Substitutions in a minibinder against 3-mercaptopropionate dioxygenase

The target is 3-mercaptopropionate dioxygenase from Pseudomonas aeruginosa.

Target sequence: MSSILRLDRLRQFIGELATLLDSRPDESTLLAQAHPLLAELVHQDDWLPEDCARPDPQRYQQYLLHVDSRQRFSVVSFVWGPGQITPVHDHRVWGLIGMLRGAEYSQPYAFDAGGRPHPSGARRRLEPGEVEALSPRIGDVHQVSNAFSDRTSISIHVYGANIGAVRRAVFSAEGEEKPFISGYSNSRLPNIWDLSKENPA

Starting binder: GFYEVKYFVYYHNNGDDKRDFQIELYRNEIDDPDIDQYRLDIFFDDDNDQWWGHRIYAKNFKELLAKAKEFLENVPGVSFADVFPEYA

Computed backbone of the complex, before any changes:
Amino acid sequence: MSSILRLDRLRQFIGELATLLDSRPDESTLLAQAHPLLAELVHQDDWLPEDCARPDPQRYQQYLLHVDSRQRFSVVSFVWGPGQITPVHDHRVWGLIGMLRGAEYSQPYAFDAGGRPHPSGARRRLEPGEVEALSPRIGDVHQVSNAFSDRTSISIHVYGANIGAVRRAVFSAEGEEKPFISGYSNSRLPNIWDLSKENPA
Amino acid sequence: GFYEVKYFVYYHNNGDDKRDFQIELYRNEIDDPDIDQYRLDIFFDDDNDQWWGHRIYAKNFKELLAKAKEFLENVPGVSFADVFPEYA
Repeated sequence: MSSILRLDRLRQFIGELATLLDSRPDESTLLAQAHPLLAELVHQDDWLPEDCARPDPQRYQQYLLHVDSRQRFSVVSFVWGPGQITPVHDHRVWGLIGMLRGAEYSQPYAFDAGGRPHPSGARRRLEPGEVEALSPRIGDVHQVSNAFSDRTSISIHVYGANIGAVRRAVFSAEGEEKPFISGYSNSRLPNIWDLSKENPA
Repeated sequence: GFYEVKYFVYYHNNGDDKRDFQIELYRNEIDDPDIDQYRLDIFFDDDNDQWWGHRIYAKNFKELLAKAKEFLENVPGVSFADVFPEYA
């Protein structure tokens, strides 16, 4: 018998973030107040649907968990198979990354006068329960890698848009910029709202 | 840290599937046999204009090539000899 998933944790996070955004905070306030909300969500690894936790051997997966009804934010499960990495890329919007399972490295990048990306500070290792913030204002260009060559890692990403539809860029080591729109790995959202499954007998 | 010692861009066409990939080889600045000395980053372009990547660490170059061969033989439309003809 599988354990009952605590989908209420994800619903609570979604509701609290929506309430925060209703107050129209500036970005600094938003990130400061949303950070502990995401940290609480990723503190427990007992709520993520199995279909949104499955790695793919050829590429990392981006499972959309929720999009705000007014598209003010999206919540995405990023599943990193062994050894999987991103290119250097930007986001164009604010973001919060909370580590749920395993570990990942985040390397921030900046550009030189010739347009070539270079590491721009210490690589950070994100452990379960930890959260990091990004935005065009504080830095949104990075490369992410699974910390493990033999295990799956999962991080929960929250972005200030329907991130899969945002036109942004990837960058080669030589500075070649390629526009990209990431989309999502799933064609159906998980049904986290069916409370009929959560009534005790 | 790791520094880049060689950068390659390869184009691979296996008939019905056109794909390119980029390979970046790195050497560890720290010469210590107890830690990985090489890093290989492999990036693939898919049919949806998505770049995805795979990173391999190894303690020596022979180990790096063995791991790269194992990985590349499982990527559709790519062979180790196409990427590393000098070592095929």

All structures and binding outcomes here are computed predictions, and none has been measured.

1. Q: Before I order D41→V/Q50→F/G53→N, does it hurt binding relative to the starting binder? A: Yes, predicted binding suffers greatly, so the start remains the parent sequence. In the parent, binder D41 rests against target I85, binder G53 pairs backbones with I85, and binder Q50 hydrogen-bonds to the backbone of target I181 and S182. The variant cannot be placed reliably on the target, and no single substitution can be blamed.

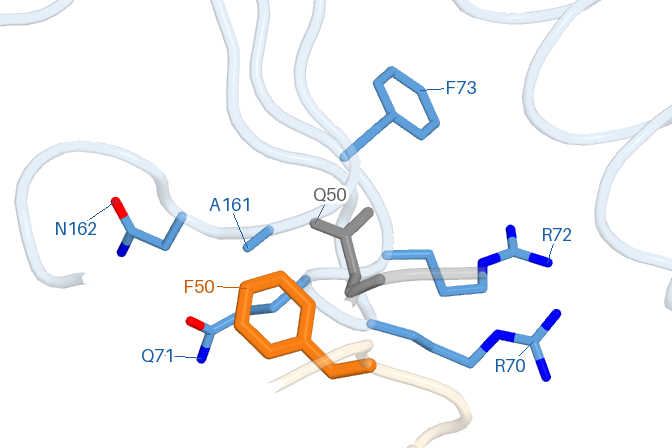
Q50→F, old binder overlaid on the new pose, with the old side chain gray, the new one orange and target residues, including R70 to F73, blue. Only one of the repeated predictions is pictured each time, with dashes for its possible hydrogen bonds; the text goes by what most predictions agree on, which may be fewer bonds.

2. Q: Rank N48→E against the parent sequence: which binds more strongly? A: Neither; the predictions look equivalent. Binder loop residue N48 has no lasting target contact, and glutamate only grazes target R59, apparently too lightly for their opposite charges to matter.

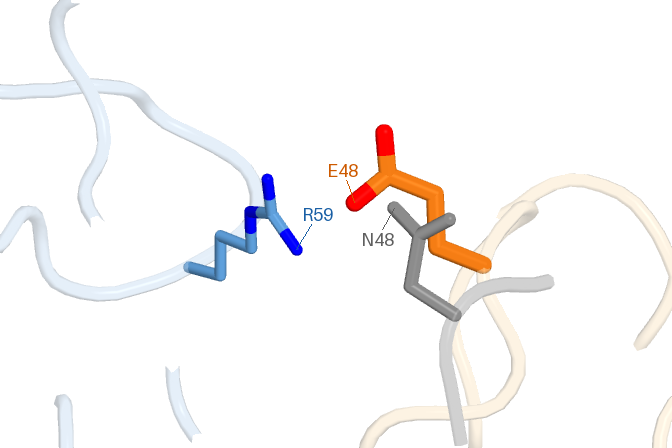
N48→E with target R59.

3. Q: We are deciding which designs to keep, so should D46→N bind worse than the parent sequence? A: No, it is predicted to bind better and becomes the parent sequence. This loop position gives up its salt bridge with target R59. However, binder D49 now meets target P179, and binder W51 gains hydrogen bonds to target Y60 and the P179 backbone. Removing the charge may let the loop and adjoining strand settle more favorably.

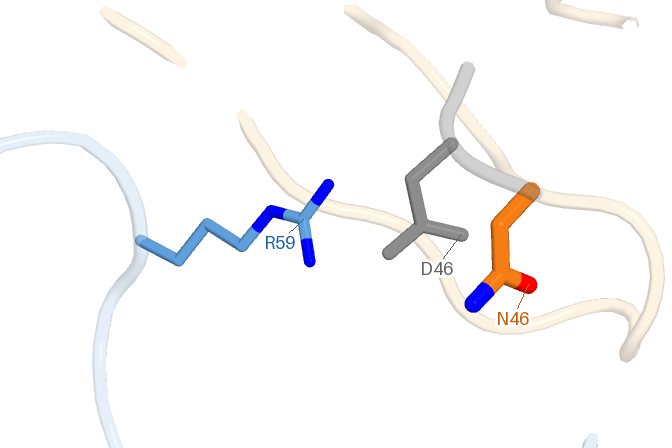
D46→N with target R59.

4. Q: Before E4→M/Y7→I/R55→Y goes on the order sheet, does it hurt binding? A: Yes, modelled binding suffers. On the binder's first strand, M4 removes a like-charge pairing with target E174, but I7 loses the tyrosine's contacts with target S172 and E174. On the fourth strand, Y55 adds hydrogen bonds to the backbone of target N146 and F148. Binder D41 also leaves target I85. The lost packing may outweigh the new bonds, though the substitutions cannot be judged separately.

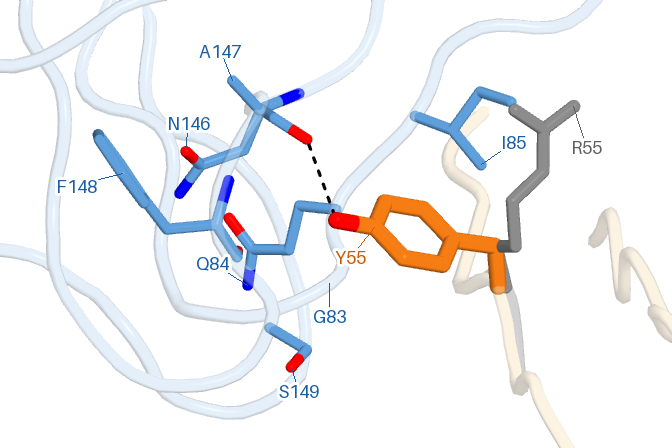
R55→Y with target G83 to I85 and N146 to S149.

5. Q: Which binds more strongly, F43→R/D49→W/H54→S or the parent sequence? A: The parent, by a large predicted margin. There, binder F43 covers target I85, T86 and P87, binder D49 lies against target P179 and I181, and binder H54 meets target G83. The variant has no dependable binding geometry. Burying a charged arginine against nonpolar I85 and P87 is one plausible cause, though it is not tested alone.

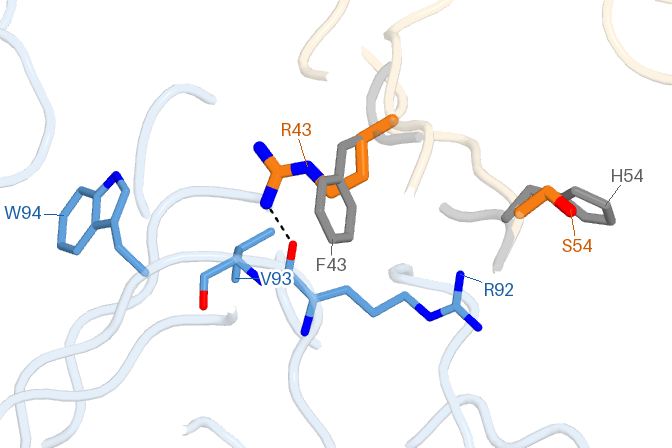
F43→R/H54→S, old binder overlaid on the new pose, with target R92, V93 and W94.

6. Q: Should the H54→Q variant bind worse than the parent sequence? A: No, it is expected to bind about the same. On the binder's fourth strand, glutamine keeps histidine's contact with target G83 and adds hydrogen bonds to the backbone of target P82 and G83. These may merely replace bonds to water.

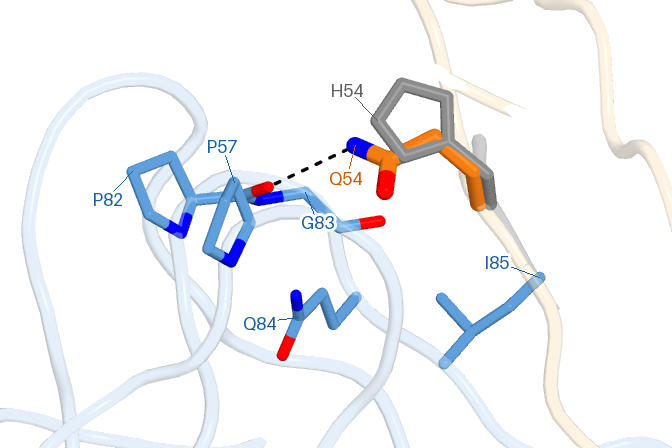
H54→Q with target P57 and P82 to I85.

7. Q: Before I order P76→Q, tell me: does it hurt binding? A: No, it is predicted to help, and this variant becomes the parent sequence. Binder P76, in the helix, only brushes target Q58. Glutamine hydrogen-bonds to the Q58 backbone, while binder V75 gains packing and a backbone hydrogen bond with Q58. Proline constrains the backbone, so its removal may let this stretch fit the target more closely.

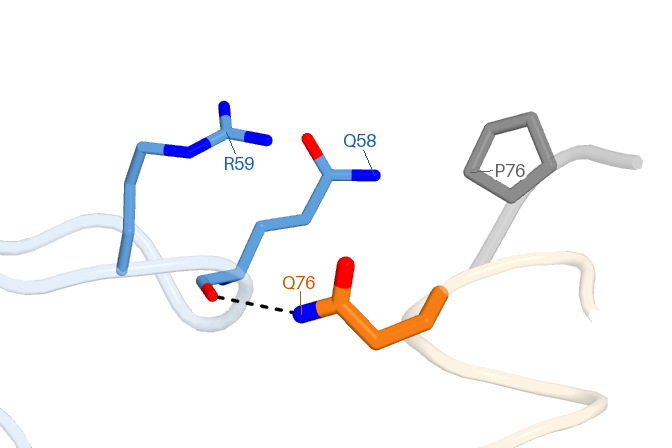
P76→Q, old binder overlaid on the new pose, with target Q58 and R59.

8. Q: Rank W52→Y against the parent sequence: which is stronger? A: Neither; they are modelled as equivalent. Both side chains reach from the binder's fourth strand to lie against target R59 and Y60, suggesting that the smaller aromatic ring suffices.

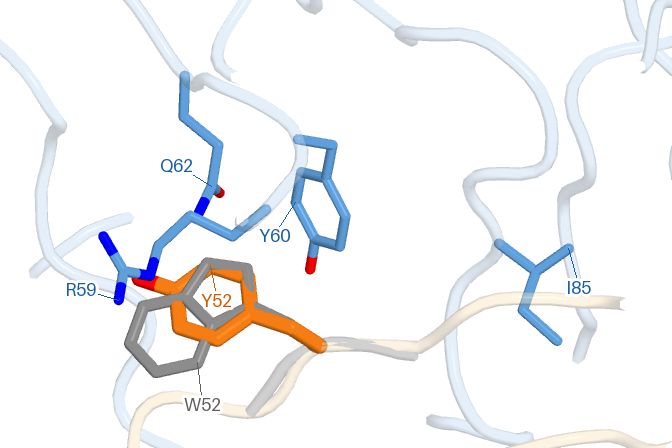
W52→Y with target R59, Y60, Q62 and I85.

9. Q: As we choose what to keep, should we expect Q22→N to bind worse? A: No, predicted binding is about the same. Binder Q22, on the second strand, just skims target S172, E176 and K178. The shorter asparagine loses these contacts, which probably contribute little.

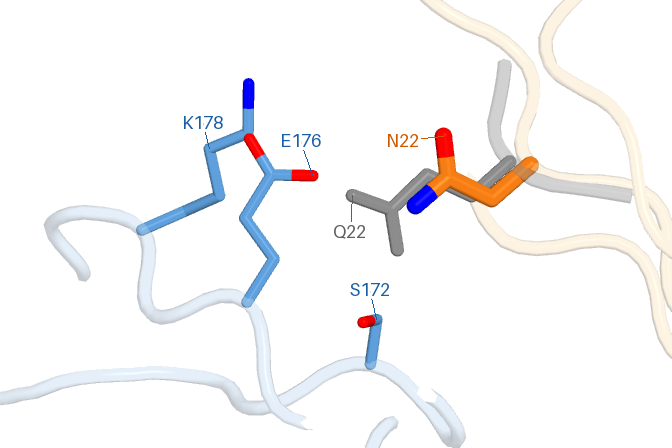
Q22→N with target S172, E176 and K178.

10. Q: Before I add D20→E/F43→L/H54→Q to the order, does it hurt binding? A: No, it helps slightly in the prediction and becomes the parent sequence. Binder E20, longer than aspartate, reaches target K178 to form a salt bridge. Binder L43 keeps nonpolar contact with target I85 and P87 but drops T86, and binder Q54 bonds to the target P82 backbone. H54→Q alone is neutral on an earlier parent, hinting that the gain involves the other substitutions, but neither is isolated.

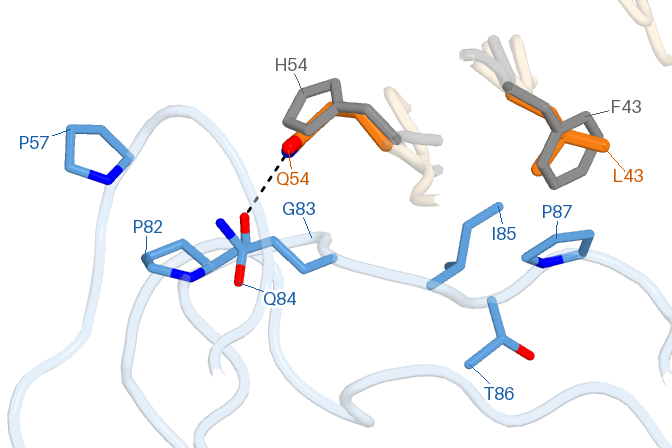
F43→L/H54→Q with target P57 and P82 to P87.

11. Q: Which binds more strongly, G53→I or the parent sequence? A: The parent is predicted to be far stronger. Binder G53, on the fourth strand, forms a backbone-to-backbone hydrogen bond with target I85, whereas the isoleucine variant finds no reliable placement. This close approach probably leaves little room for a side chain, consistent with variant 1, which contains G53→N.

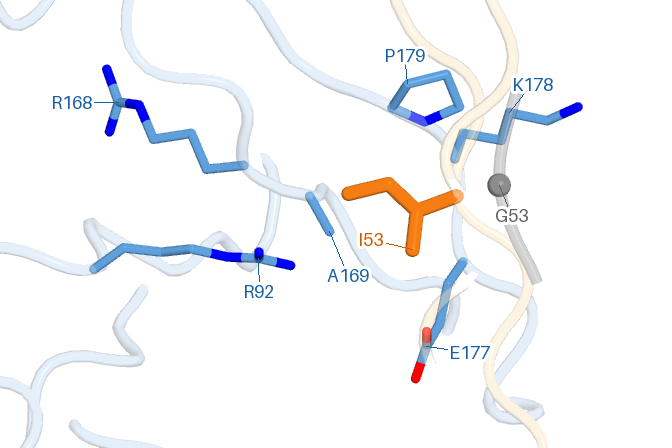
G53→I, old binder overlaid on the new pose, with target R92, R168, A169 and E177 to P179.

12. Q: May I ask whether Q54→M should bind worse than the parent sequence? A: No, computed binding is about the same. Methionine stays against target G83 but cannot donate glutamine's hydrogen bond to target P82, so that bond appears dispensable.

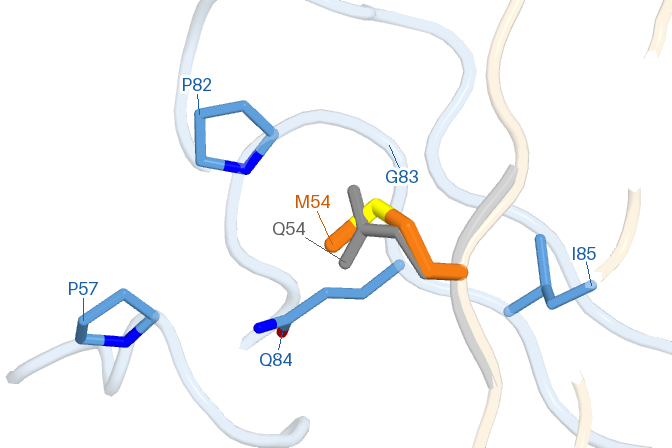
Q54→M with target P57 and P82 to I85.

13. Q: Before I order Q54→L, does it hurt binding? A: No, its predicted effect is essentially neutral. Leucine loses the bond to target P82 and leans against target G83 and Q84. Position 54 seems to accept polar and nonpolar side chains alike.

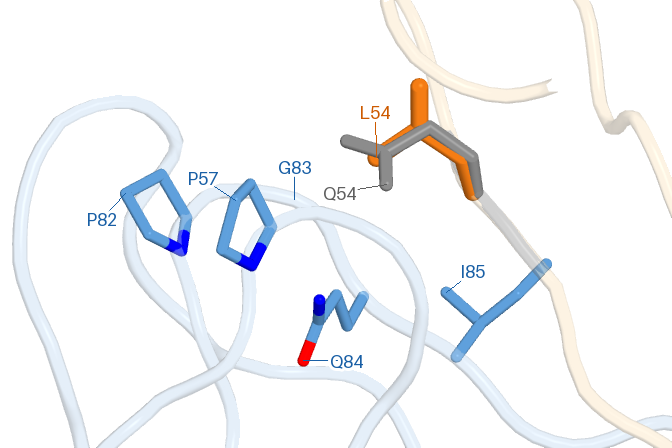
Q54→L with target P57 and P82 to I85.

14. Q: Rank D49→G/Y57→L/V75→I against the parent sequence: which is stronger? A: Neither; the predictions are comparable. Binder G49 loses packing with target P179 and I181 but retains the backbone bond to I181, which needs no side chain. Binder L57 gives up a faint contact with target S149, and binder I75 holds target Q58 as valine does. The preserved backbone bonds may explain the tolerance.

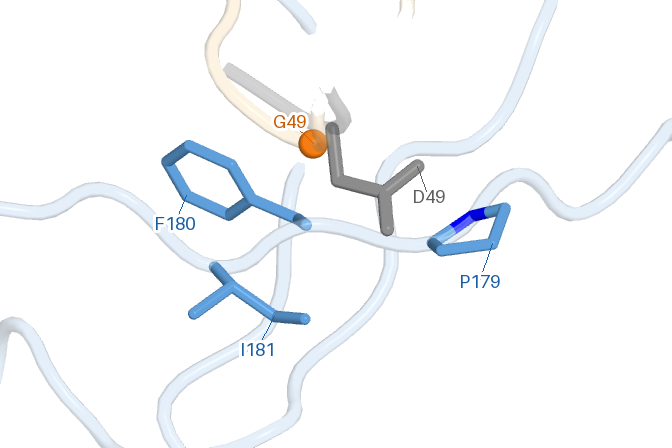
D49→G with target P179, F180 and I181.

15. Q: In sorting our designs, should we expect Y7→H/D49→K/W51→L to bind worse? A: Yes, it is predicted to bind worse than the parent sequence. Binder W51, on the fourth strand, nestles among target P87, V170, K178 and F180 and hydrogen-bonds to target Y60 and P179. Leucine, smaller and lacking the ring NH, retains only P87 and V170. Binder K49 loses the backbone bond to target I181, and binder H7 merely grazes target E174, where tyrosine rests against A173 and E174. Losing tryptophan is a plausible cause, but all three substitutions may contribute.

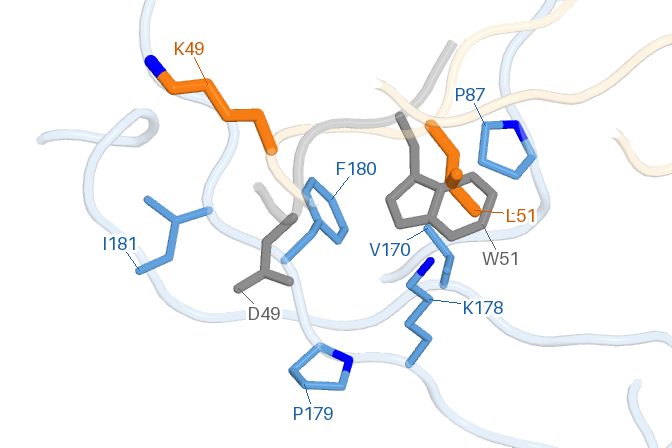
D49→K/W51→L with target P87, V170 and K178 to I181.

16. Q: Before V75→L goes on the order sheet, does it hurt binding? A: No, it is modelled as essentially neutral. Leucine in the binder's helix still touches target Q58, but the hydrogen bonds from binder positions 75 and 76 to Q58 disappear. New contact between binder F71 and Q58 may compensate.

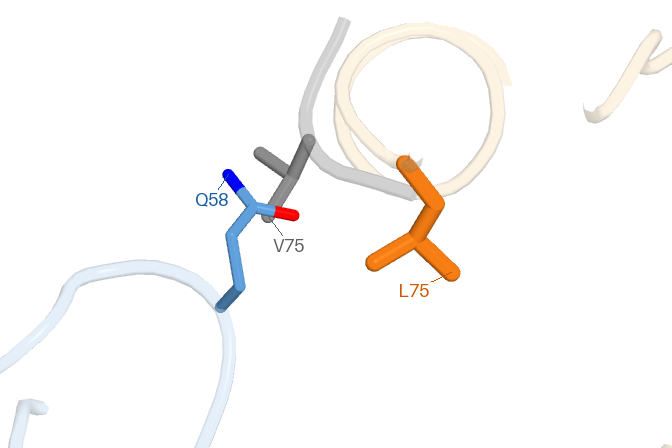
V75→L, old binder overlaid on the new pose, with target Q58.

17. Q: Should the D49→H variant bind worse than the parent sequence? A: No, it is expected to bind about the same. Histidine in this binder loop preserves the contacts with target P179 and I181, including the backbone bond, so a negative charge seems unnecessary here.

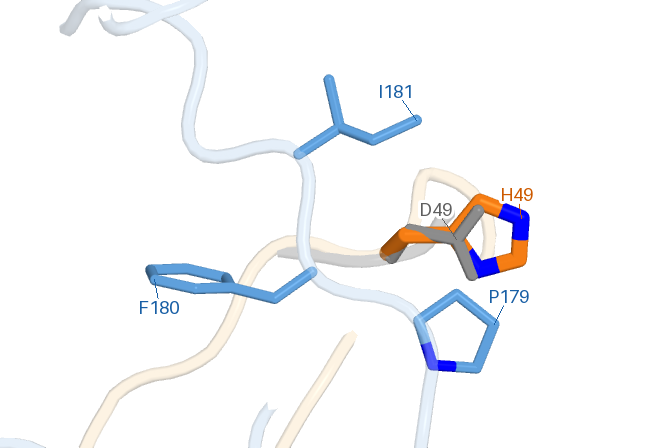
D49→H with target P179, F180 and I181.

The best design overall is variant 10, which carries D20→E/F43→L/D46→N/H54→Q/P76→Q and is predicted to bind far better than the start.

Final binder: GFYEVKYFVYYHNNGDDKREFQIELYRNEIDDPDIDQYRLDILFDNDNDQWWGQRIYAKNFKELLAKAKEFLENVQGVSFADVFPEYA

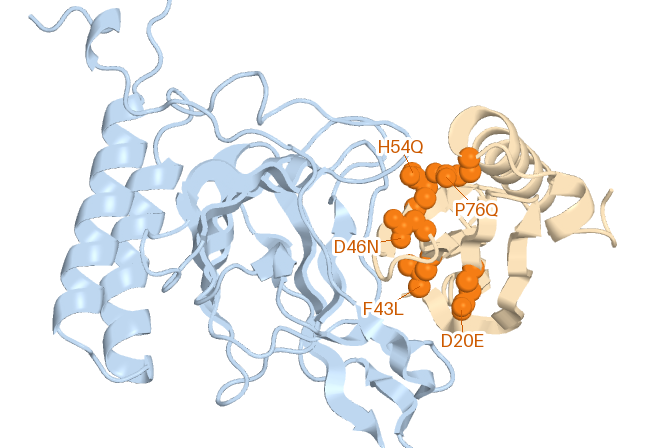
The final complex, with the target pale blue, the binder pale orange and side chains that differ from the start as orange spheres.

The predictions favor a binder whose fourth strand pairs backbones with target G83 and I85 through binder R55 and G53, with glycine at 53 the clearest requirement. Around this pairing, they favor binder tryptophan at 51 beside target P87 and V170, an aromatic ring at 52 against target R59 and Y60, and leucine or phenylalanine at 43 over target I85 and P87. They prefer asparagine to aspartate at binder position 46, and glutamine to proline at 76, near target Q58. Binder glutamate at 20 may help by reaching target K178.

Binder position 54 tolerates varied side chains, as does 49 where its backbone bond to target I181 survives. The predictions argue against bulk at binder position 53 and, less certainly because the evidence comes from combined substitutions, against charge at 43 or smaller replacements for binder Y7 and W51.